Substitutions in a minibinder against TsaE

The target is the tRNA threonylcarbamoyladenosine biosynthesis protein TsaE from Bacteroidota.

Target sequence: MVYEIKSIETLDKFAQSLIEEWGDKRIFALEGPMGAGKTTIINSICRHLQCMDNVSSPTFAIINVYRTKEQGNIYHFDLYRLKNADELLATGALEYFDSGSWCFIEWPEIADNLLPDDTVWIKIRVLEDDTRRLEVQLKAGNCQKTM

Starting binder sequence: SKSDAENAAEAARYEKKRDELFEQVMGSESERVKEIVRKYVERKKAAAEKADPKRRRTILRRMVNQLRRVLRYLRSQ

Here is the predicted structure of the unmutated complex.
């Protein structure tokens, strides 16, 4: 599925649509260049999940944990500074990925082999007019859900 | 919906598979990953002991899937 973000209004609509259409999933990997707005997108999604904490990039902390009113915890990863998946494993990622909690992962490429097949990949391109084009699909490829 | 007996039977199958996959991880040369996985499995076993049959089955199924992914990673190195 393809979405476009051009404004705060379309960002809000994307976040709502993502939860409505993909909310049976829990792990979301955001792949895109520096400055694509990954943290801003995650913040908008977290607001729709009734997040009680301030959302910011966990570039140095690797993982931020946010509370929600009724959705449990949200785990927000930024893997930019990690060298490999061994470092990711050392953070306790196995427990986060199978917790049943919402996980939002910036720079997910090093985690590819450790991410579940029902991980939702959000590929972000920045167009010449600053529009963000988002392609949303399951990790297992370009197919519809296997149910 | 599944009964407690059905959930327990599935949990037993997942438990056997978990033990098989854990042994394969412990056969790896990566001591760092083996220790991480050992601690992870120990914590999840404790959680499964406290769980009702449905939750226990879910914990064990997730452990099996996670161990498969760790093996995929180890074999890709």
């Amino acid at each position: 599925m393809v979405y476009e973000i051009k404004s705060i209004e379309t960002l809000d609509k994307f976040a709502q649509s993502l939860i409505e259409e993909w909310g049976d999933k829990r792990i979301f990997a955001l792949e895109g260049p520096m400055g694509a707005g990954k943290t801003t997108i995650i913040n908008s999604i977290c607001r729709h999940l009734q997040c009680m904490d301030n959302v910011s990039s966990p570039t140095f902390a690797i993982i931020n944990v946010y509370r929600t009113k009724e959705q449990g915890n949200i785990y927000h990863f930024d893997l930019y500074r990690l060298k490999n998946a061994d470092e990711l494993l050392a953070t306790g990622a196995l427990e986060y990925f199978d917790s049943g909690s919402w996980c939002f992962i910036e720079w997910p490429e090093i985690a590819d082999n450790l991410l579940p097949d029902d991980t939702v990949w959000i590929k972000i391109r920045v167009l010449e007019d600053d529009t963000r084009r988002l392609e949303v699909q399951l990790k297992a490829g370009n197919c519809q859900k296997t149910m | 919906s599944k009964s407690d007996a059905e959930n327990a039977a599935e949990a037993a199958r997942y438990e056997k598979k978990r033990d098989e996959l854990f042994e394969q991880v412990m056969g790896s040369e990566s001591e760092r990953v083996k220790e991480i996985v050992r601690k992870y499995v120990e914590r999840k076993k404790a959680a499964a002991e406290k769980a009702d049959p449905k939750r226990r089955r879910t914990i064990l199924r997730r452990m099996v899937n996670q161990l498969r992914r760790v093996l995929r990673y180890l074999r890709s190195q």

All structures and binding changes here are computational predictions, and none has been confirmed by measurement.

Q: Binder R43, in helix 2, forms a salt bridge with target E95. Binder R72, in helix 3, hydrogen-bonds to the target backbone at N113 and L115 and pairs with D117, though it lies near the like-charged K139. What happens to predicted binding with R43D/R72W?

A: It weakens, so the starting design remains the running best. D43 makes no lasting contact, and W72 only rests against N113. Losing positive charges beside acidic partners probably hurts, though the two effects cannot be separated.

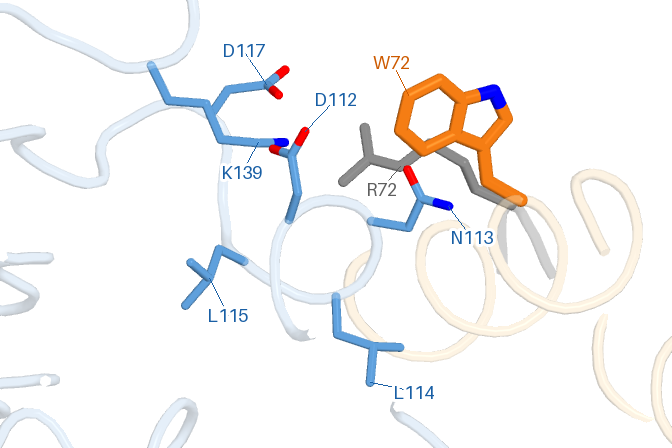
R72W near target N113, L115 and D117, with the old side chain gray, the new one orange and target residues blue. Dashes in these pictures mark polar contacts in a single prediction; a bond that most other predictions lack is treated as absent in the text.

Q: Binder Q66, in helix 3, lies against target L94 and hydrogen-bonds to its backbone. Which is predicted to bind more tightly, the Q66L variant or the running best?

A: Neither; they look equivalent, and Q66 stays. Leucine still meets L94 but cannot form the hydrogen bond. Binder R69 gains a salt bridge with target D98 while Y40 and V70 lose contacts, so the changes may cancel.

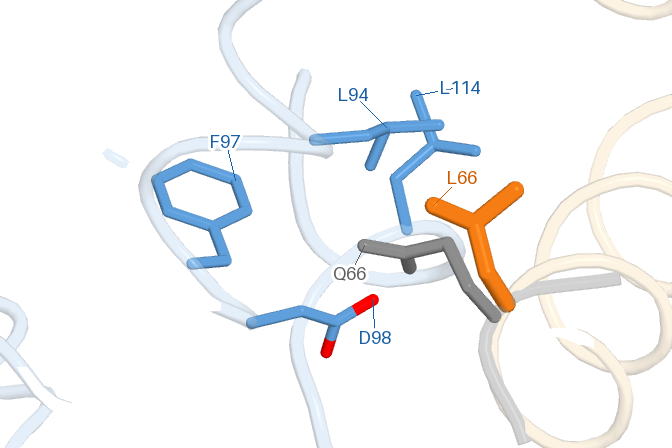
Q66L near target L94, F97 and D98.

Q: Binder R32, in helix 2, grazes target D86, E87 and A90, and S76, in helix 3, hydrogen-bonds to target N113. True or false: R32F/S76E is predicted to favor binding.

A: False; it is predicted to disfavor binding and is dropped. F32 settles against D86 and A90, but binder I36 loses A90 and E76 only brushes N113. The missing hydrogen bond may contribute.

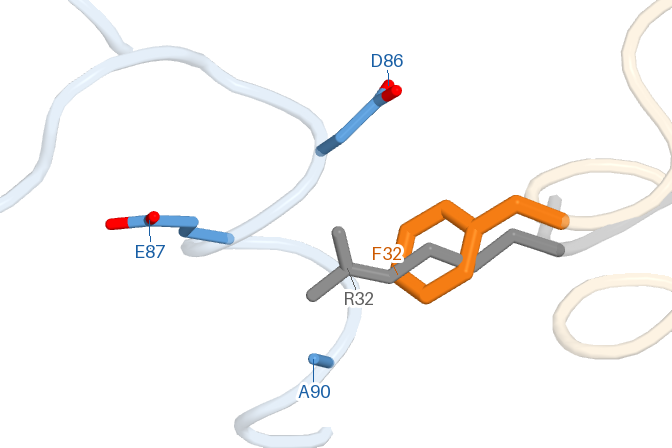
R32F near target D86, E87 and A90.

Q: Binder R72 reaches target N113, L115 and D117. Classify the predicted effect of R72L on binding as increased, decreased or unchanged.

A: Decreased, so R72 stays. Leucine hardly reaches N113 and offers neither side-chain hydrogen bonds nor charge. This lone substitution suggests that arginine's polar contacts outweigh any repulsion from target K139.

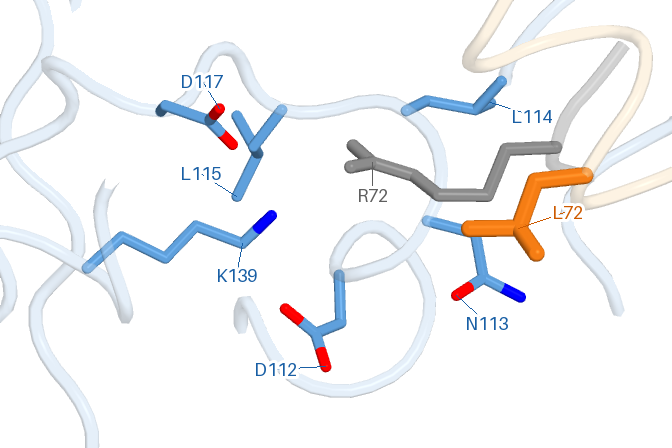
R72L near target N113, L115, D117 and K139.

Q: Binder R32 skims the target around D86, while R72 bonds to the target loop region around L115. What is the predicted verdict on R32F/R72Q?

A: Unfavorable, with weaker binding, and the pair is discarded. F32 again meets D86 and A90 as binder I36 loses A90. Q72 holds no contact, perhaps because glutamine is shorter and uncharged, but either substitution could contribute.

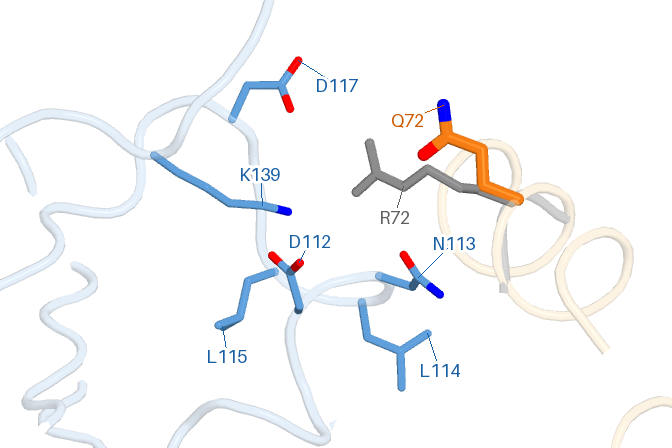
R72Q near target N113, L115 and D117.

Q: Binder V70, in helix 3, sits against target L94, and R72 pairs with target D117. State whether V70M/R72Q is predicted to be favorable or unfavorable for binding.

A: Strongly unfavorable, and it is set aside. No reliable bound arrangement emerges, so there are no contacts to interpret. R72Q also appears in the previous, milder loss, which hints that methionine fits poorly at 70 without proving it.

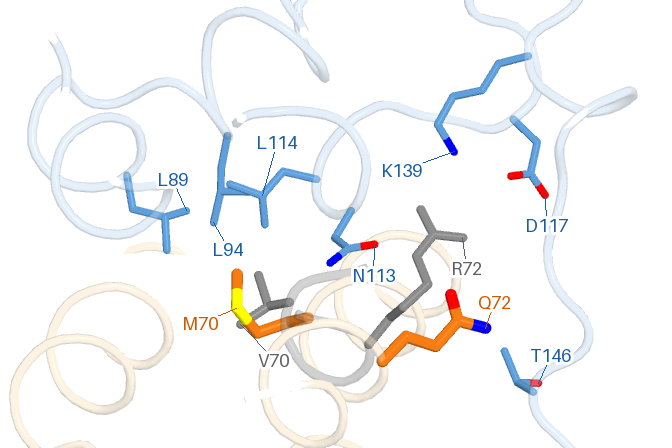
V70M/R72Q near target L89, L94, N113 and D117.

Q: Binder V33, in helix 2, rests against target L89. What happens to predicted binding if we go with V33Y?

A: It gets much weaker, so V33 stays. The binder can no longer be placed on the target with confidence. A plausible inference is that tyrosine is too bulky for the space beside L89.

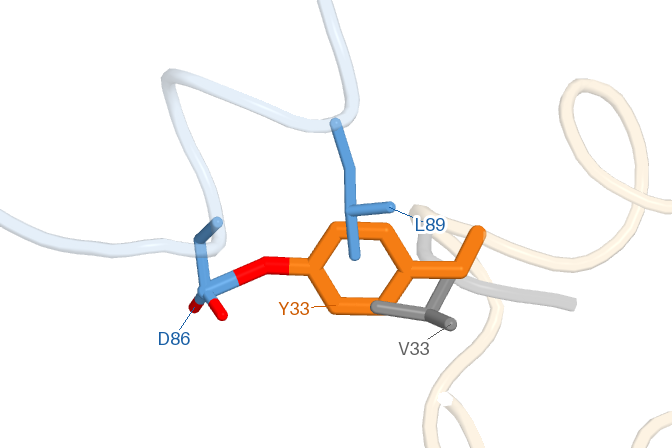
V33Y near target D86 and L89.

Q: Binder S30, in a loop, has no persistent contact with the target. Which is predicted to bind more tightly, the S30N variant or the running best?

A: The S30N variant, which becomes the running best. N30 hydrogen-bonds to target D86. Asparagine's amide probably reaches a carboxylate that the shorter serine cannot hold.

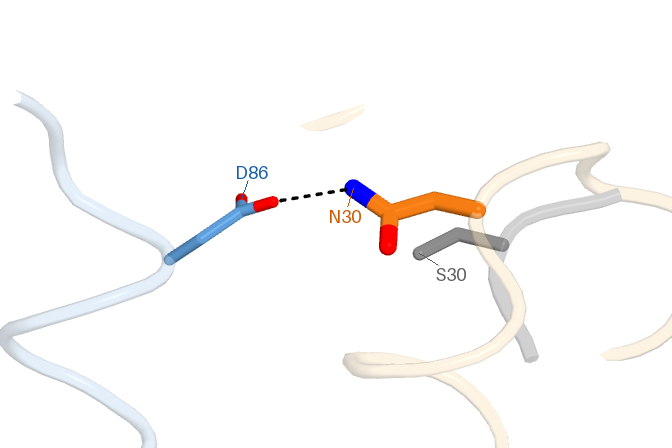
S30N near target D86.

Q: Binder R61, in helix 3, does not consistently touch the target. True or false: R61Y is predicted to favor binding.

A: False; predicted binding is about the same, and R61 stays. Tyrosine finds no partner either, suggesting that this position lies outside the interface.

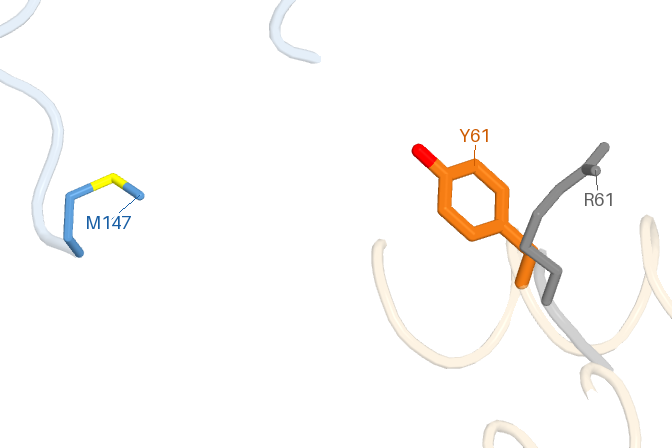
R61Y with target M147.

Q: In the running best, binder K44, in helix 2, forms a salt bridge with target E95, and V70 contacts target L94. Classify the predicted effect of K44E/V70A as increased, decreased or unchanged binding.

A: Decreased, and neither is kept. E44 loses the bridge, while A70 leaves L94 and only grazes target L114. Negative charge near an acidic patch and reduced hydrophobic contact are both plausible causes.

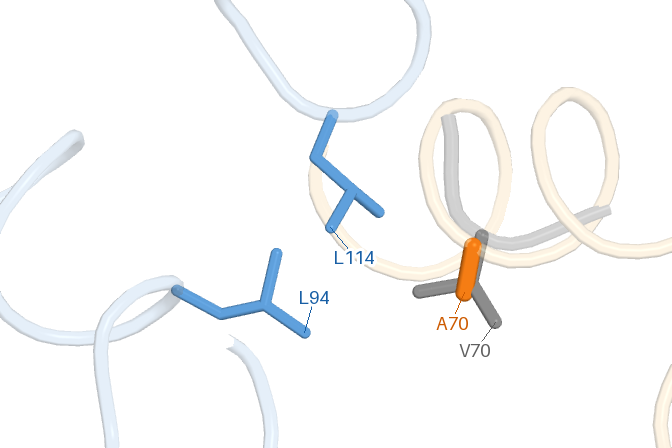
V70A near target L94 and L114.

Q: Binder R61 has no regular partner, whereas R72 engages target N113, L115 and D117. What is the predicted verdict on R61Q/R72M?

A: Unfavorable, so both arginines stay. Neither new residue holds on to the target, and the binder also loses the K44 bridge to E95 and the S76 bond to N113. Given the results for R61Y and R72L, position 72 is the likelier cause.

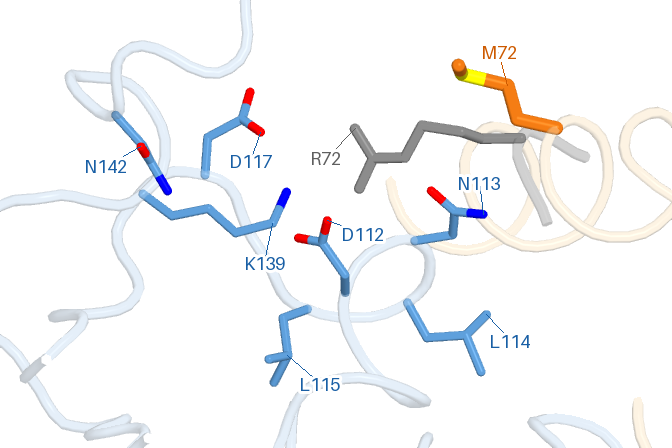
R72M near target N113, L115 and D117.

Q: Binder Q66 now touches target L94 and D98 and hydrogen-bonds to the L94 backbone. State whether Q66R is predicted to be favorable or unfavorable for binding.

A: Favorable, and it joins S30N in the running best. R66 lies along L94, F97 and P116 and forms a salt bridge with D98. Binder Y40 and K44 also close against D98, while R69 and R72 rearrange their backbone bonds. Arginine seems to combine a long nonpolar stem with a charge that glutamine and leucine lack.

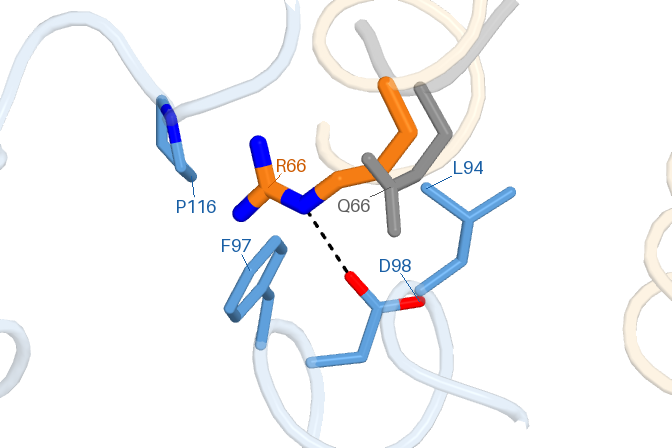
Q66R near target L94, F97, D98 and P116.

Q: Binder R69, in helix 3, hydrogen-bonds to the target backbone at D112, N113 and L115, touches L114 and L115, and pairs with D117. What happens to predicted binding with R69L?

A: It weakens, and R69 is retained. Leucine nestles against L114, L115 and P116 but gives up the polar bonds. Binder R72 picks up backbone bonds, apparently too little to compensate.

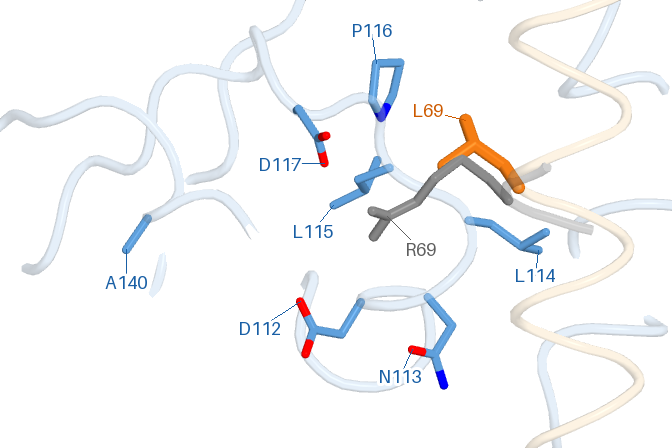
R69L near target L114, L115, P116 and D117.

Q: Binder K39, in helix 2, makes no stable target contact, and V70 meets target L94. Which is predicted to bind more tightly, the K39E/V70I variant or the running best?

A: Neither; they look equivalent, so the running best stands. E39 remains unengaged, and I70 reaches target L89 as well as L94. Binder R66 and R69 gain salt bridges with E95 and D98, respectively, but Y40 loses L94 and D98, perhaps offsetting the gains.

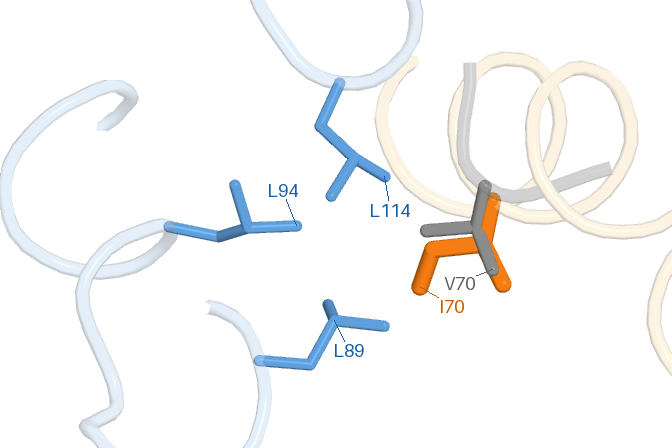
V70I near target L89, L94 and L114.

Q: Binder S76 hydrogen-bonds to target N113. True or false: S76F is predicted to favor binding.

A: False; it is predicted to disfavor binding, so S76 stays. Phenylalanine only skims N113, and binder R69 loses its close fit with target L115. Together with the design containing S76E, this suggests that a small hydrogen-bonding side chain suits the spot.

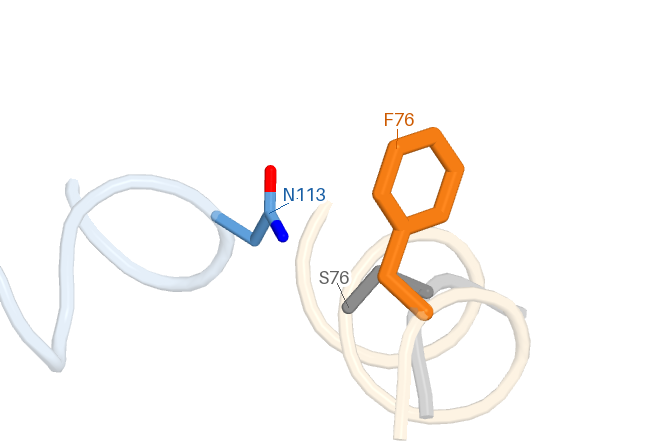
S76F near target N113.

Q: Binder R69 ties into the target backbone between D112 and L115 and bridges to D117. Classify the predicted effect of R69W on binding as increased, decreased or unchanged.

A: Decreased, and it is not kept. Tryptophan lies against L114 and P116 without those polar bonds. Binder R72 takes over the D117 bridge, but Y40 and K44 lose contacts with target D98. As with leucine, nonpolar surface seems a poor replacement for arginine here.

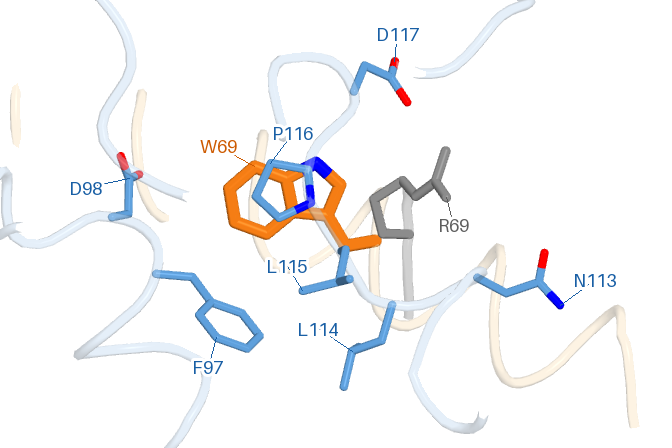
R69W near target L114, P116 and D117.

Q: Binder S1, at the chain's start, has no lasting target contact. R62, in helix 3, leans on target D98 and hydrogen-bonds to its backbone. What is the predicted verdict on S1G/R62K?

A: Favorable: predicted binding improves, and both are kept. G1 stays unengaged and K62 makes the same contacts as arginine. The contacts do not explain the gain, and neither substitution can be credited alone.

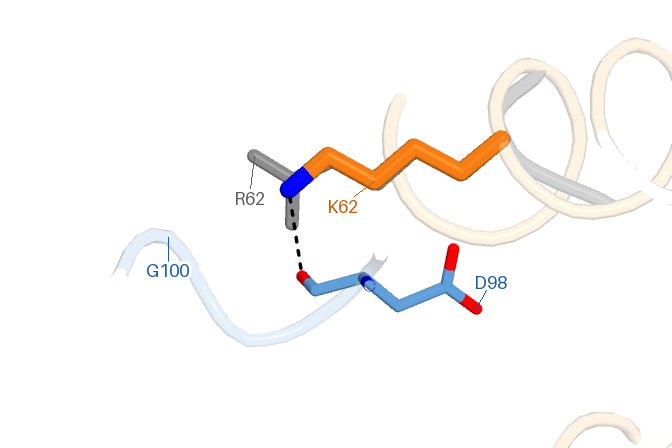
R62K near target D98 and G100.

The best design overall carries S1G/S30N/R62K/Q66R. It is predicted to bind far better than the starting design, with a confidently modelled interface.

Final binder sequence: GKSDAENAAEAARYEKKRDELFEQVMGSENERVKEIVRKYVERKKAAAEKADPKRRRTILRKMVNRLRRVLRYLRSQ

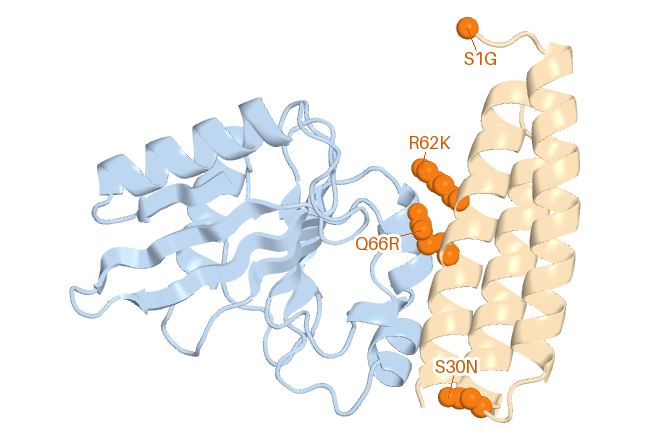
The final complex, with the target pale blue, the binder pale orange and side chains that differ from the start as orange spheres.

The predictions favor a binder that covers the hydrophobic patch at target L89, A90 and L94 with compact aliphatic side chains, here V33, I36 and V70. Isoleucine appears tolerated at 70. Binder Y40 and Y73 add aromatic contact and hydrogen bonds to target D98 and D86, respectively, though neither they nor I36 were varied.

Around that patch, the predictions favor positive charges and hydrogen-bond donors. Binder R43 faces target E95, while K44, K62 and R66 gather around D98. Binder R69 and R72 engage the target stretch from N113 to D117, where arginine outperforms every replacement tried. Small polar residues suit the edges, with binder N30 bonding to target D86 and S76 to N113.

The predictions argue against a bulky ring at binder position 33 or 76 and against nonpolar residues at 69 or 72. Acidic residues at 43, 44 or 76, and alanine or methionine at 70, also look unpromising, though each is tested only alongside another substitution.